Q: The target is a bacterial peptidase C39 domain-containing protein.

Target sequence: MNVTYIHEPTDLQCGQAVLAMVLGLPVAQVAEDLQNDRETDLKEMKSYLRAHGAWVSDVRVQVTEKSSLPPVCMLSLETPRCWHWSLYCDGTFYDPEHGVLDDFPDSARRYYWEIRL

Starting antibody Fv: VH: QVQLQQSGPRLVRPSQTLSLTCAISGDLDDEEPLLFSWIRQSPSRGLEWLGRTDLSDPRLNDYAVSVKSRITVNPDTSRNQFTLQLNSVTPEDTALYYCARTRIFGGSTPHFIFDYWGQGTLVTVSS VL: QSALTQPASVSGSPGQSITISCTGTSSDVGGYEYVNWYQQHPDKAPKVLLYEVNRRASGVSSRFSGSKSGNTASLTISGLQAEDQADYHCSSLTGDELAVFGGGTKLTVL

This is the structural model for those sequences.
């Protein structure tokens, strides 16, 4: 899939930005649909993707190496300041805070859920 | 709904190990991180977070600096429970001990709440 | 010693509004949007009222509201009712510890 990068509009909206990038929607629409313009939990992320026709894996998978990632997945990353939602697609990280990257943002523990459109 | 039921002794002697168990029941969503904490309450210190465990990955345990050298939290996923062990207790460890579910949110900064609490266990440390 | 400072007690009459403060530092309350408030009735476990400064937990009345300015967060209870008589605890994050609490505030409804 082709991802148009979206920077999180606020420090609290990394989840909405990931959903917007995956589905090709405006972040404001995602926030309105969720009735949540603040931080999202896993249930909100999965339910929104599934409601829009995406398949999302059920159980989180811990990962240390980029080479172990599926083609498209959402990431939960423990950074020095927070647990953070991010997006991986076809070799590229689309991080709502740190931009488009070739490798994981600085993070200690890393989990993913596979996404298939 | 999640329910937390605590058990364990109410009297512990100084220098011994305080051990408490928290049994989890109700609708656990295994698609979310299964995080649980121990929190204690005393008149002198109020509420004090002690530590957290992830039932799905015990490498994610975190402990408060004030007790880190003495505390262990042990998850037991097969029994849907977790335990607190606090070694070398003194009378200053006398408190009302709670277990609680820790719910976290994704974001650019850390965020969590304690949304379900056990009934509390008053533990007295005295000889 | 608690990491966050709350008044030991506050009081109000039914129908009034009251505010409970929670003061920390730029490394916790001032640095994050993660101030939480818990209500605790006598002999009961705490329950979450507010999180993320001003988000109400499910089933919490709109009479409870929150705000933050600088290093101080505030819980406001409008239209005070007898059942609001309880202890109120704030919490926030610090760098090395994931949660710290204030000392608690006893609210008396007169």
């Amino acid at each position: 899939m082709n991802v148009t990068y979206i920077h999180e509009p606020t420090d609290l909206q990394c989840g909405q930005a990931v959903l917007a990038m995956v589905l090709g929607l405006p972040v404001a629409q995602v926030a309105e649909d969720l009735q949540n313009d603040r931080e999202t939990d896993l249930k909100e992320m999965k339910s929104y993707l599934r409601a829009h026709g995406a398949w999302v894996s059920d159980v989180r998978v811990q990962v240390t190496e980029k080479s172990s990632l599926p083609p498209v997945c959402m990431l939960s990353l423990e950074t020095p300041r927070c647990w953070h939602w991010s997006l991986y697609c076809d070799g590229t990280f689309y991080d709502p805070e740190h931009g488009v990257l070739d490798d994981f943002p600085d993070s200690a523990r890393r989990y993913y859920w596979e996404i298939r459109l | 709904q999640v329910q937390l039921q605590q058990s364990g002794p109410r009297l512990v002697r100084p220098s011994q190990t305080l051990s408490l168990t928290c049994a989890i029941s109700g609708d656990l969503d295994d698609e979310e991180p299964l995080l649980f904490s121990w929190i204690r309450q005393s008149p002198s210190r109020g509420l004090e977070w002690l530590g957290r465990t992830d039932l799905s990955d015990p490498r994610l345990n975190d402990y408060a600096v004030s007790v880190k050298s003495r505390i262990t939290v042990n998850p037991d996923t097969s029994r849907n429970q977790f335990t607190l062990q606090l070694n070398s207790v003194t009378p200053e460890d006398t408190a009302l001990y709670y277990c609680a579910r820790t719910r976290i949110f994704g974001g650019s900064t850390p965020h969590f709440i304690f949304d379900y609490w056990g009934q509390g266990t008053l533990v007295t440390v005295s000889s | 010693q608690s990491a966050l400072t709350q008044p030991a007690s506050v009081s109000g009459s039914p129908g009034q509004s009251i505010t409970i403060s929670c003061t920390g530092t730029s490394s916790d309350v001032g640095g994050y949007e993660y101030v939480n408030w818990y209500q605790q009735h006598p002999d009961k476990a705490p329950k979450v009222l507010l999180y993320e400064v001003n988000r109400r937990a499910s089933g919490v009345s709109s009479r409870f509201s929150g705000s933050k300015s600088g290093n101080t967060a505030s819980l406001t209870i409008s239209g005070l009712q007898a059942e609001d008589q309880a202890d109120y605890h704030c919490s926030s994050l610090t760098g090395d510890e994931l949660a710290v609490f204030g000392g608690g505030t006893k609210l008396t409804v007169l």

A: All the structures and binding effects discussed here are computed predictions, not measurements.

Q: Numbering each chain sequentially, with H: and L: for the antibody's heavy and light chains and no prefix for the target, does the H:H111->K variant lose affinity?

A: No, predicted affinity is preserved. In CDR-H3, histidine only grazes E39, while lysine lies against L12 and E39. The extra contact brings no clear gain, so the starting design remains the template.

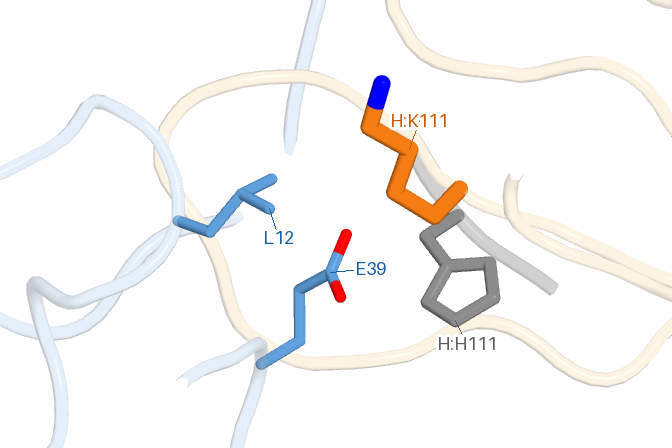
H:H111->K beside L12 and E39, with the old side chain gray, the new one orange and target residues blue. The close-ups each come from a single predicted structure, whose polar contacts are dashed; some don't hold up in repeat predictions, and the text doesn't count them.

Q: Is H:S56->K + L:E52->D neutral as far as binding goes?

A: No, it's predicted to be detrimental. In the template, H:S56 in CDR-H2 brushes R60, and L:E52 in CDR-L2 forms a salt bridge with R38. The variant can't be placed reliably on the target, so its contacts don't show which edit costs more.

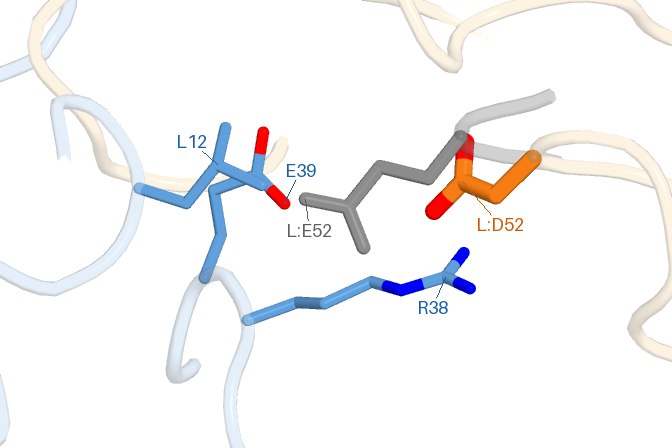
L:E52->D with L12, R38 and E39.

Q: Which direction does affinity move with L:E52->D alone?

A: Downward, in the prediction. Besides its salt bridge, the glutamate has a backbone hydrogen bond to R38 and rests against E39 despite their like charges. The shorter aspartate may reach R38 less well, though the pose is again uncertain. The template keeps L:E52.

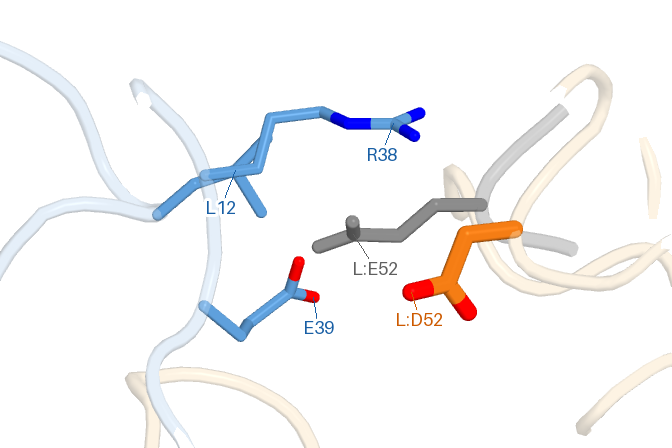
L:E52->D near L12, R38 and E39.

Q: Is H:G106->F + H:S108->R something I'd regret ordering?

A: Not really; predicted binding is about unchanged. In CDR-H3, phenylalanine keeps glycine's backbone hydrogen bond with T40 and adds packing against W83 and W85. Arginine trades serine's backbone bond with D11 for salt bridges to E8, D11 and E97. These contacts don't explain the tie, and one edit could mask the other. Neither is kept.

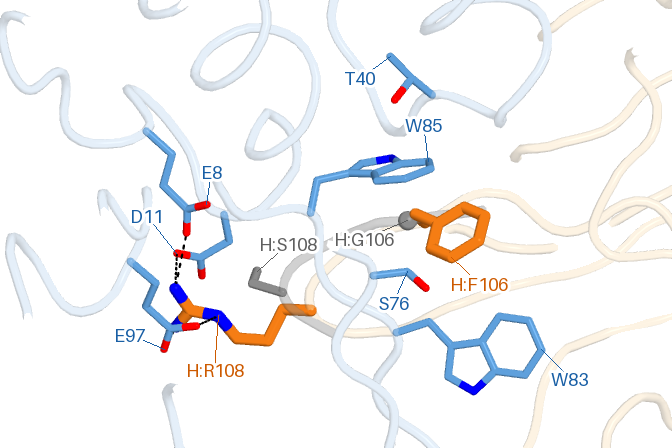
H:G106->F + H:S108->R among E8, D11, T40, W83, W85 and E97.

Q: Can I order H:N61->Q without worrying about losing binding?

A: Yes, binding is expected to hold steady. This CDR-H2 asparagine has no lasting target contact, and glutamine just reaches R109, suggesting a peripheral position. The template is unchanged.

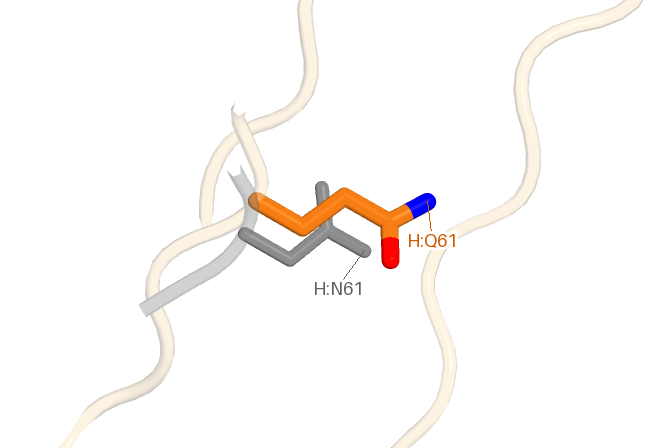
H:N61->Q, with no target residue close enough to draw.

Q: Tag the H:G106->H variant with one of: better, worse, tie.

A: Better, by a large predicted margin, and it becomes the template. Histidine keeps the backbone bond with T40, hydrogen-bonds to S76 and nestles against the strand residues S76, W83, H84 and W85. The pose shifts, and H:D29 gains contacts with K46 and D58. The ring probably fills space that glycine leaves empty, while offering a hydrogen bond that phenylalanine's side chain cannot.

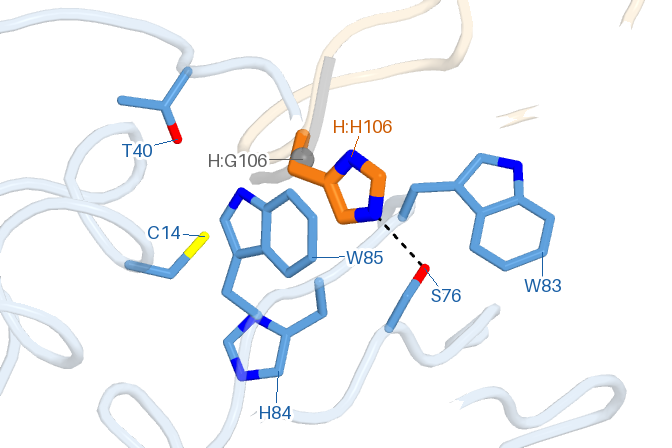
H:G106->H among T40, S76, W83, H84 and W85.

Q: Does the H:P33->A variant lose affinity for the target?

A: No, modelled affinity is preserved. This CDR-H1 proline only skims R60, and alanine makes no steady contact, so there seems little to lose, although nearby H:D29 and H:D30 each shed a contact. Proline stays.

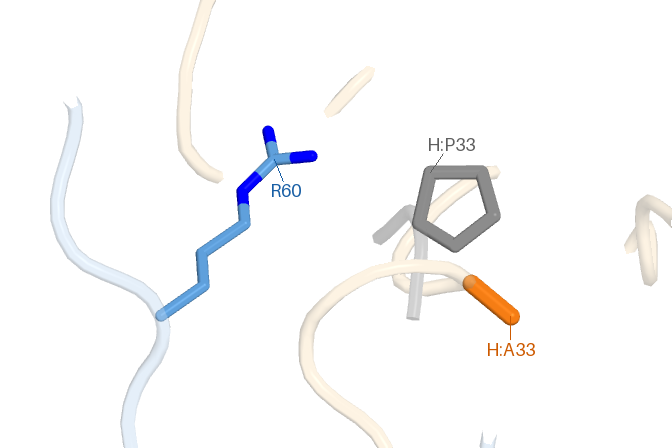
H:P33->A near R60.

Q: Is L:R55->K a neutral edit?

A: No, it's predicted to be strongly detrimental. The CDR-L2 arginine hydrogen-bonds to N36 and the backbone of E39, and lies against R38 despite their like charges. Lysine retains only a glancing contact with N36. Since the charge is conserved, this target loop probably needs arginine's flat, hydrogen-bonding guanidinium group, which the template keeps.

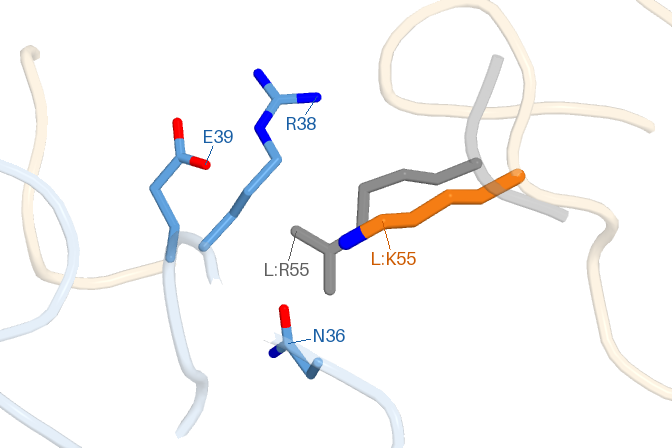
L:R55->K with N36, R38 and E39.

Q: Which way does affinity move with H:H106->V?

A: Sharply downward, as computed. Valine still touches W83 and H84, but loses the hydrogen bonds with S76 and T40 and the packing against S76 and W85. A short, branched, nonpolar side chain seems a poor substitute for the polar ring. Histidine stays.

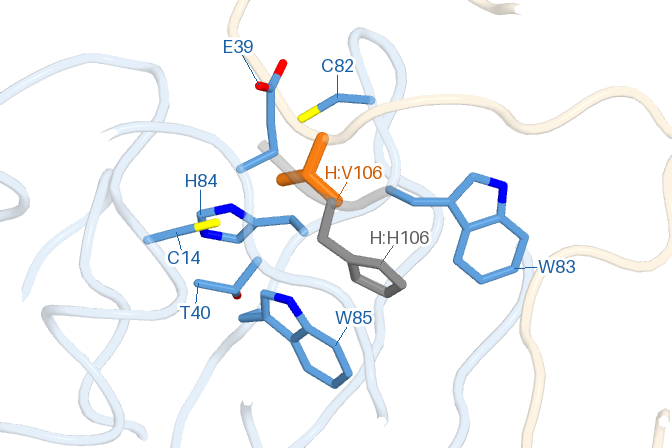
H:H106->V among T40, W83, H84 and W85.

Q: Would I regret ordering H:E32->P, binding-wise?

A: No, it improves predicted binding and becomes the template. The CDR-H1 glutamate contacts L42 and W113 and forms a salt bridge with R60. Proline instead sits against W83, Y111 and W113, while H:D30 picks up contacts with V59 and R60. A compact nonpolar ring plausibly suits this aromatic patch better than a charge does.

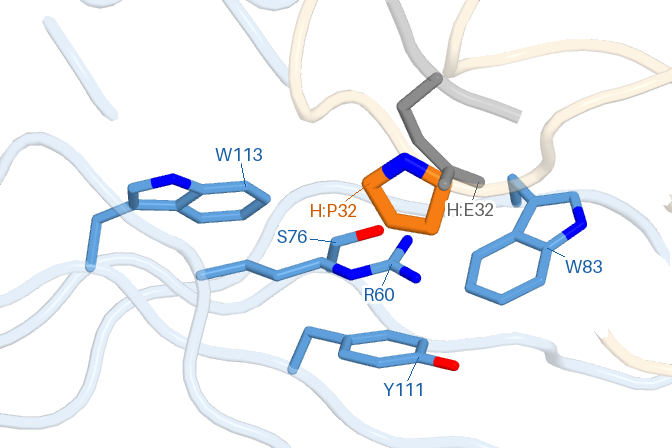
H:E32->P with R60, W83, Y111 and W113, the old binder laid onto the new pose.

Q: Can I order H:S56->E without risking binding?

A: Yes, binding is expected to improve, and this is the new template. Serine only brushes R60 and R109, whereas glutamate forms a salt bridge with R60. Its added reach and negative charge probably suit this basic patch.

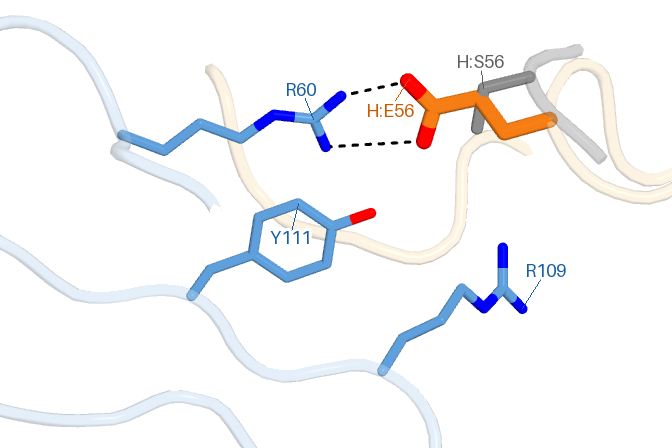
H:S56->E with R60, R109 and Y111.

Q: How would you tag H:L34->Y: better, worse or tie?

A: A predicted tie. In CDR-H1, tyrosine rests against R60, which leucine hardly reaches, but the closer contact brings no evident benefit. The template keeps leucine.

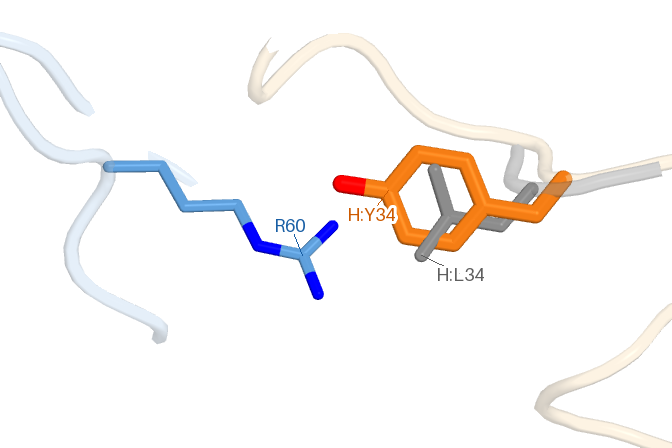
H:L34->Y beside R60.

Q: Does the H:L60->R + H:I113->L variant lose affinity?

A: No, it gains predicted affinity, and both edits enter the template. In CDR-H2, leucine's faint contacts with E78 and R109 give way to an arginine salt bridge with E78 and packing against the like-charged R109. The CDR-H3 residue H:113 has no steady target contact in either form. Meanwhile H:E31 gains packing against W85, and H:H106 loses its T40 backbone bond and S76 packing. The salt bridge is a plausible cause, but neither edit is tested alone.

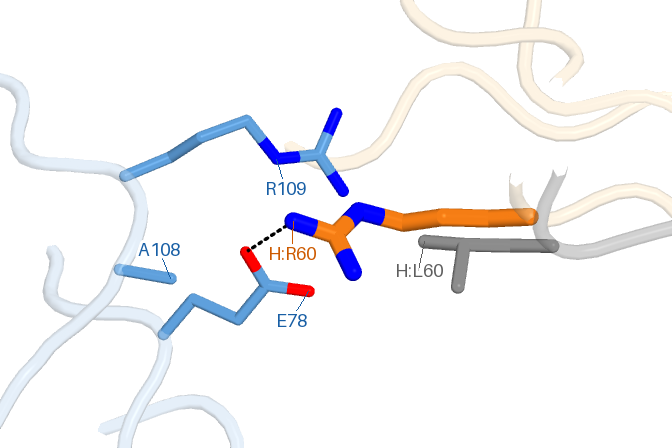
H:L60->R with E78, A108 and R109.

Q: Is H:P32->D neutral for binding?

A: No, it's predicted to be very detrimental. Aspartate gains a salt bridge with R60 but gives up proline's packing against S76, W83, Y111 and W113, and H:D30 loses its hydrogen bond and packing with R60. Both acidic residues trail proline here, suggesting that packing matters more than charge pairing. Proline stays.

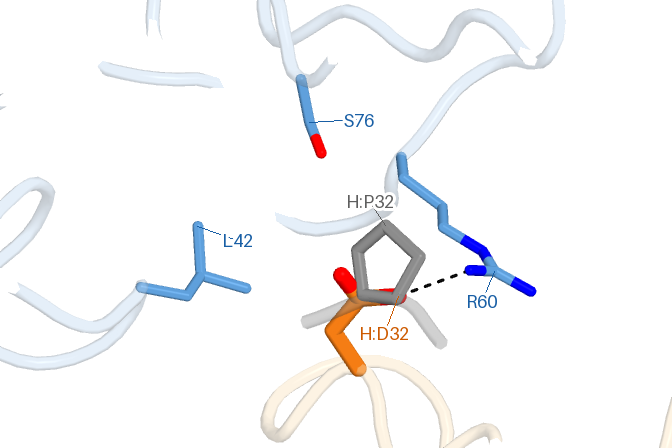
H:P32->D with L42, R60 and S76, the old binder laid onto the new pose.

Q: Which direction does affinity move with H:D30->W + H:H111->N?

A: Downward, by prediction, so neither edit is kept. The CDR-H1 aspartate lies against V59 and holds R60 through a salt bridge and a hydrogen bond to its backbone. Tryptophan merely grazes L42 and R60, while asparagine drops histidine's slight contact with E39. Losing the aspartate seems the likelier cause, though the edits aren't separated.

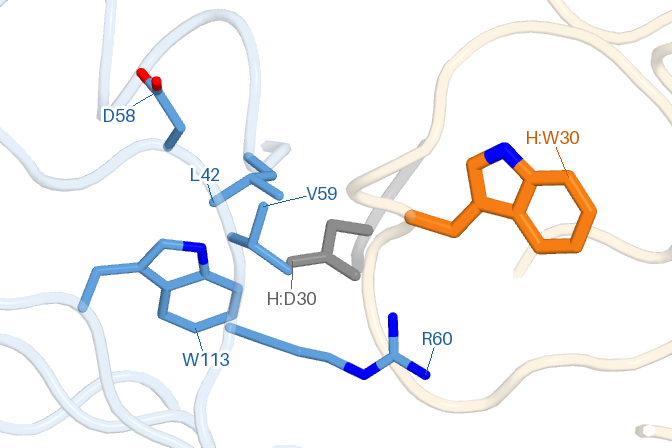
H:D30->W among L42, D58, V59, R60 and W113.

Q: Which design ranks best overall?

A: The one carrying H:E32->P + H:S56->E + H:L60->R + H:G106->H + H:I113->L. It is predicted to bind far better than the start, with a confidently modelled interface.

Its sequence: VH: QVQLQQSGPRLVRPSQTLSLTCAISGDLDDEPPLLFSWIRQSPSRGLEWLGRTDLEDPRRNDYAVSVKSRITVNPDTSRNQFTLQLNSVTPEDTALYYCARTRIFHGSTPHFLFDYWGQGTLVTVSS VL: QSALTQPASVSGSPGQSITISCTGTSSDVGGYEYVNWYQQHPDKAPKVLLYEVNRRASGVSSRFSGSKSGNTASLTISGLQAEDQADYHCSSLTGDELAVFGGGTKLTVL

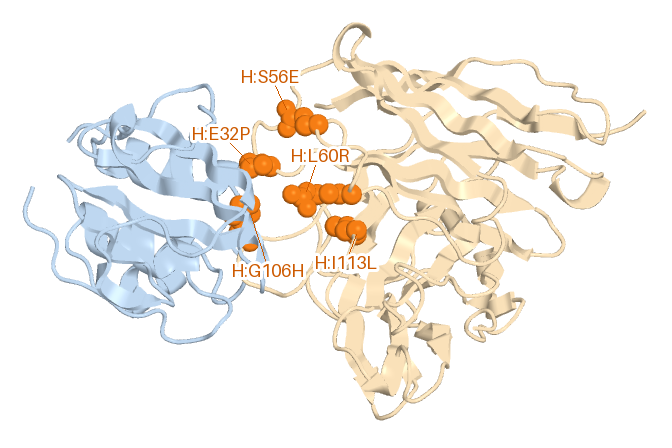
The final complex, with the target pale blue, the binder pale orange and side chains that differ from the start as orange spheres.

Q: What does this target want from a binder?

A: The predictions favor rings against its aromatic strands: histidine at H:106, packing against W83, H84 and W85 and hydrogen-bonding to S76, and proline at H:32, against W83, Y111 and W113. Around these they favor complementary charges, with glutamate at H:56 facing R60 and, on evidence from paired edits only, aspartate at H:30 facing R60 and arginine at H:60 facing E78. The loop from N36 to E39 is best served by arginine at L:55 and glutamate at L:52.

They argue against glycine or valine at H:106, acids at H:32, and even the charge-preserving swaps to lysine at L:55 and aspartate at L:52. Added contact alone, as at H:34 or H:111, brings no predicted gain.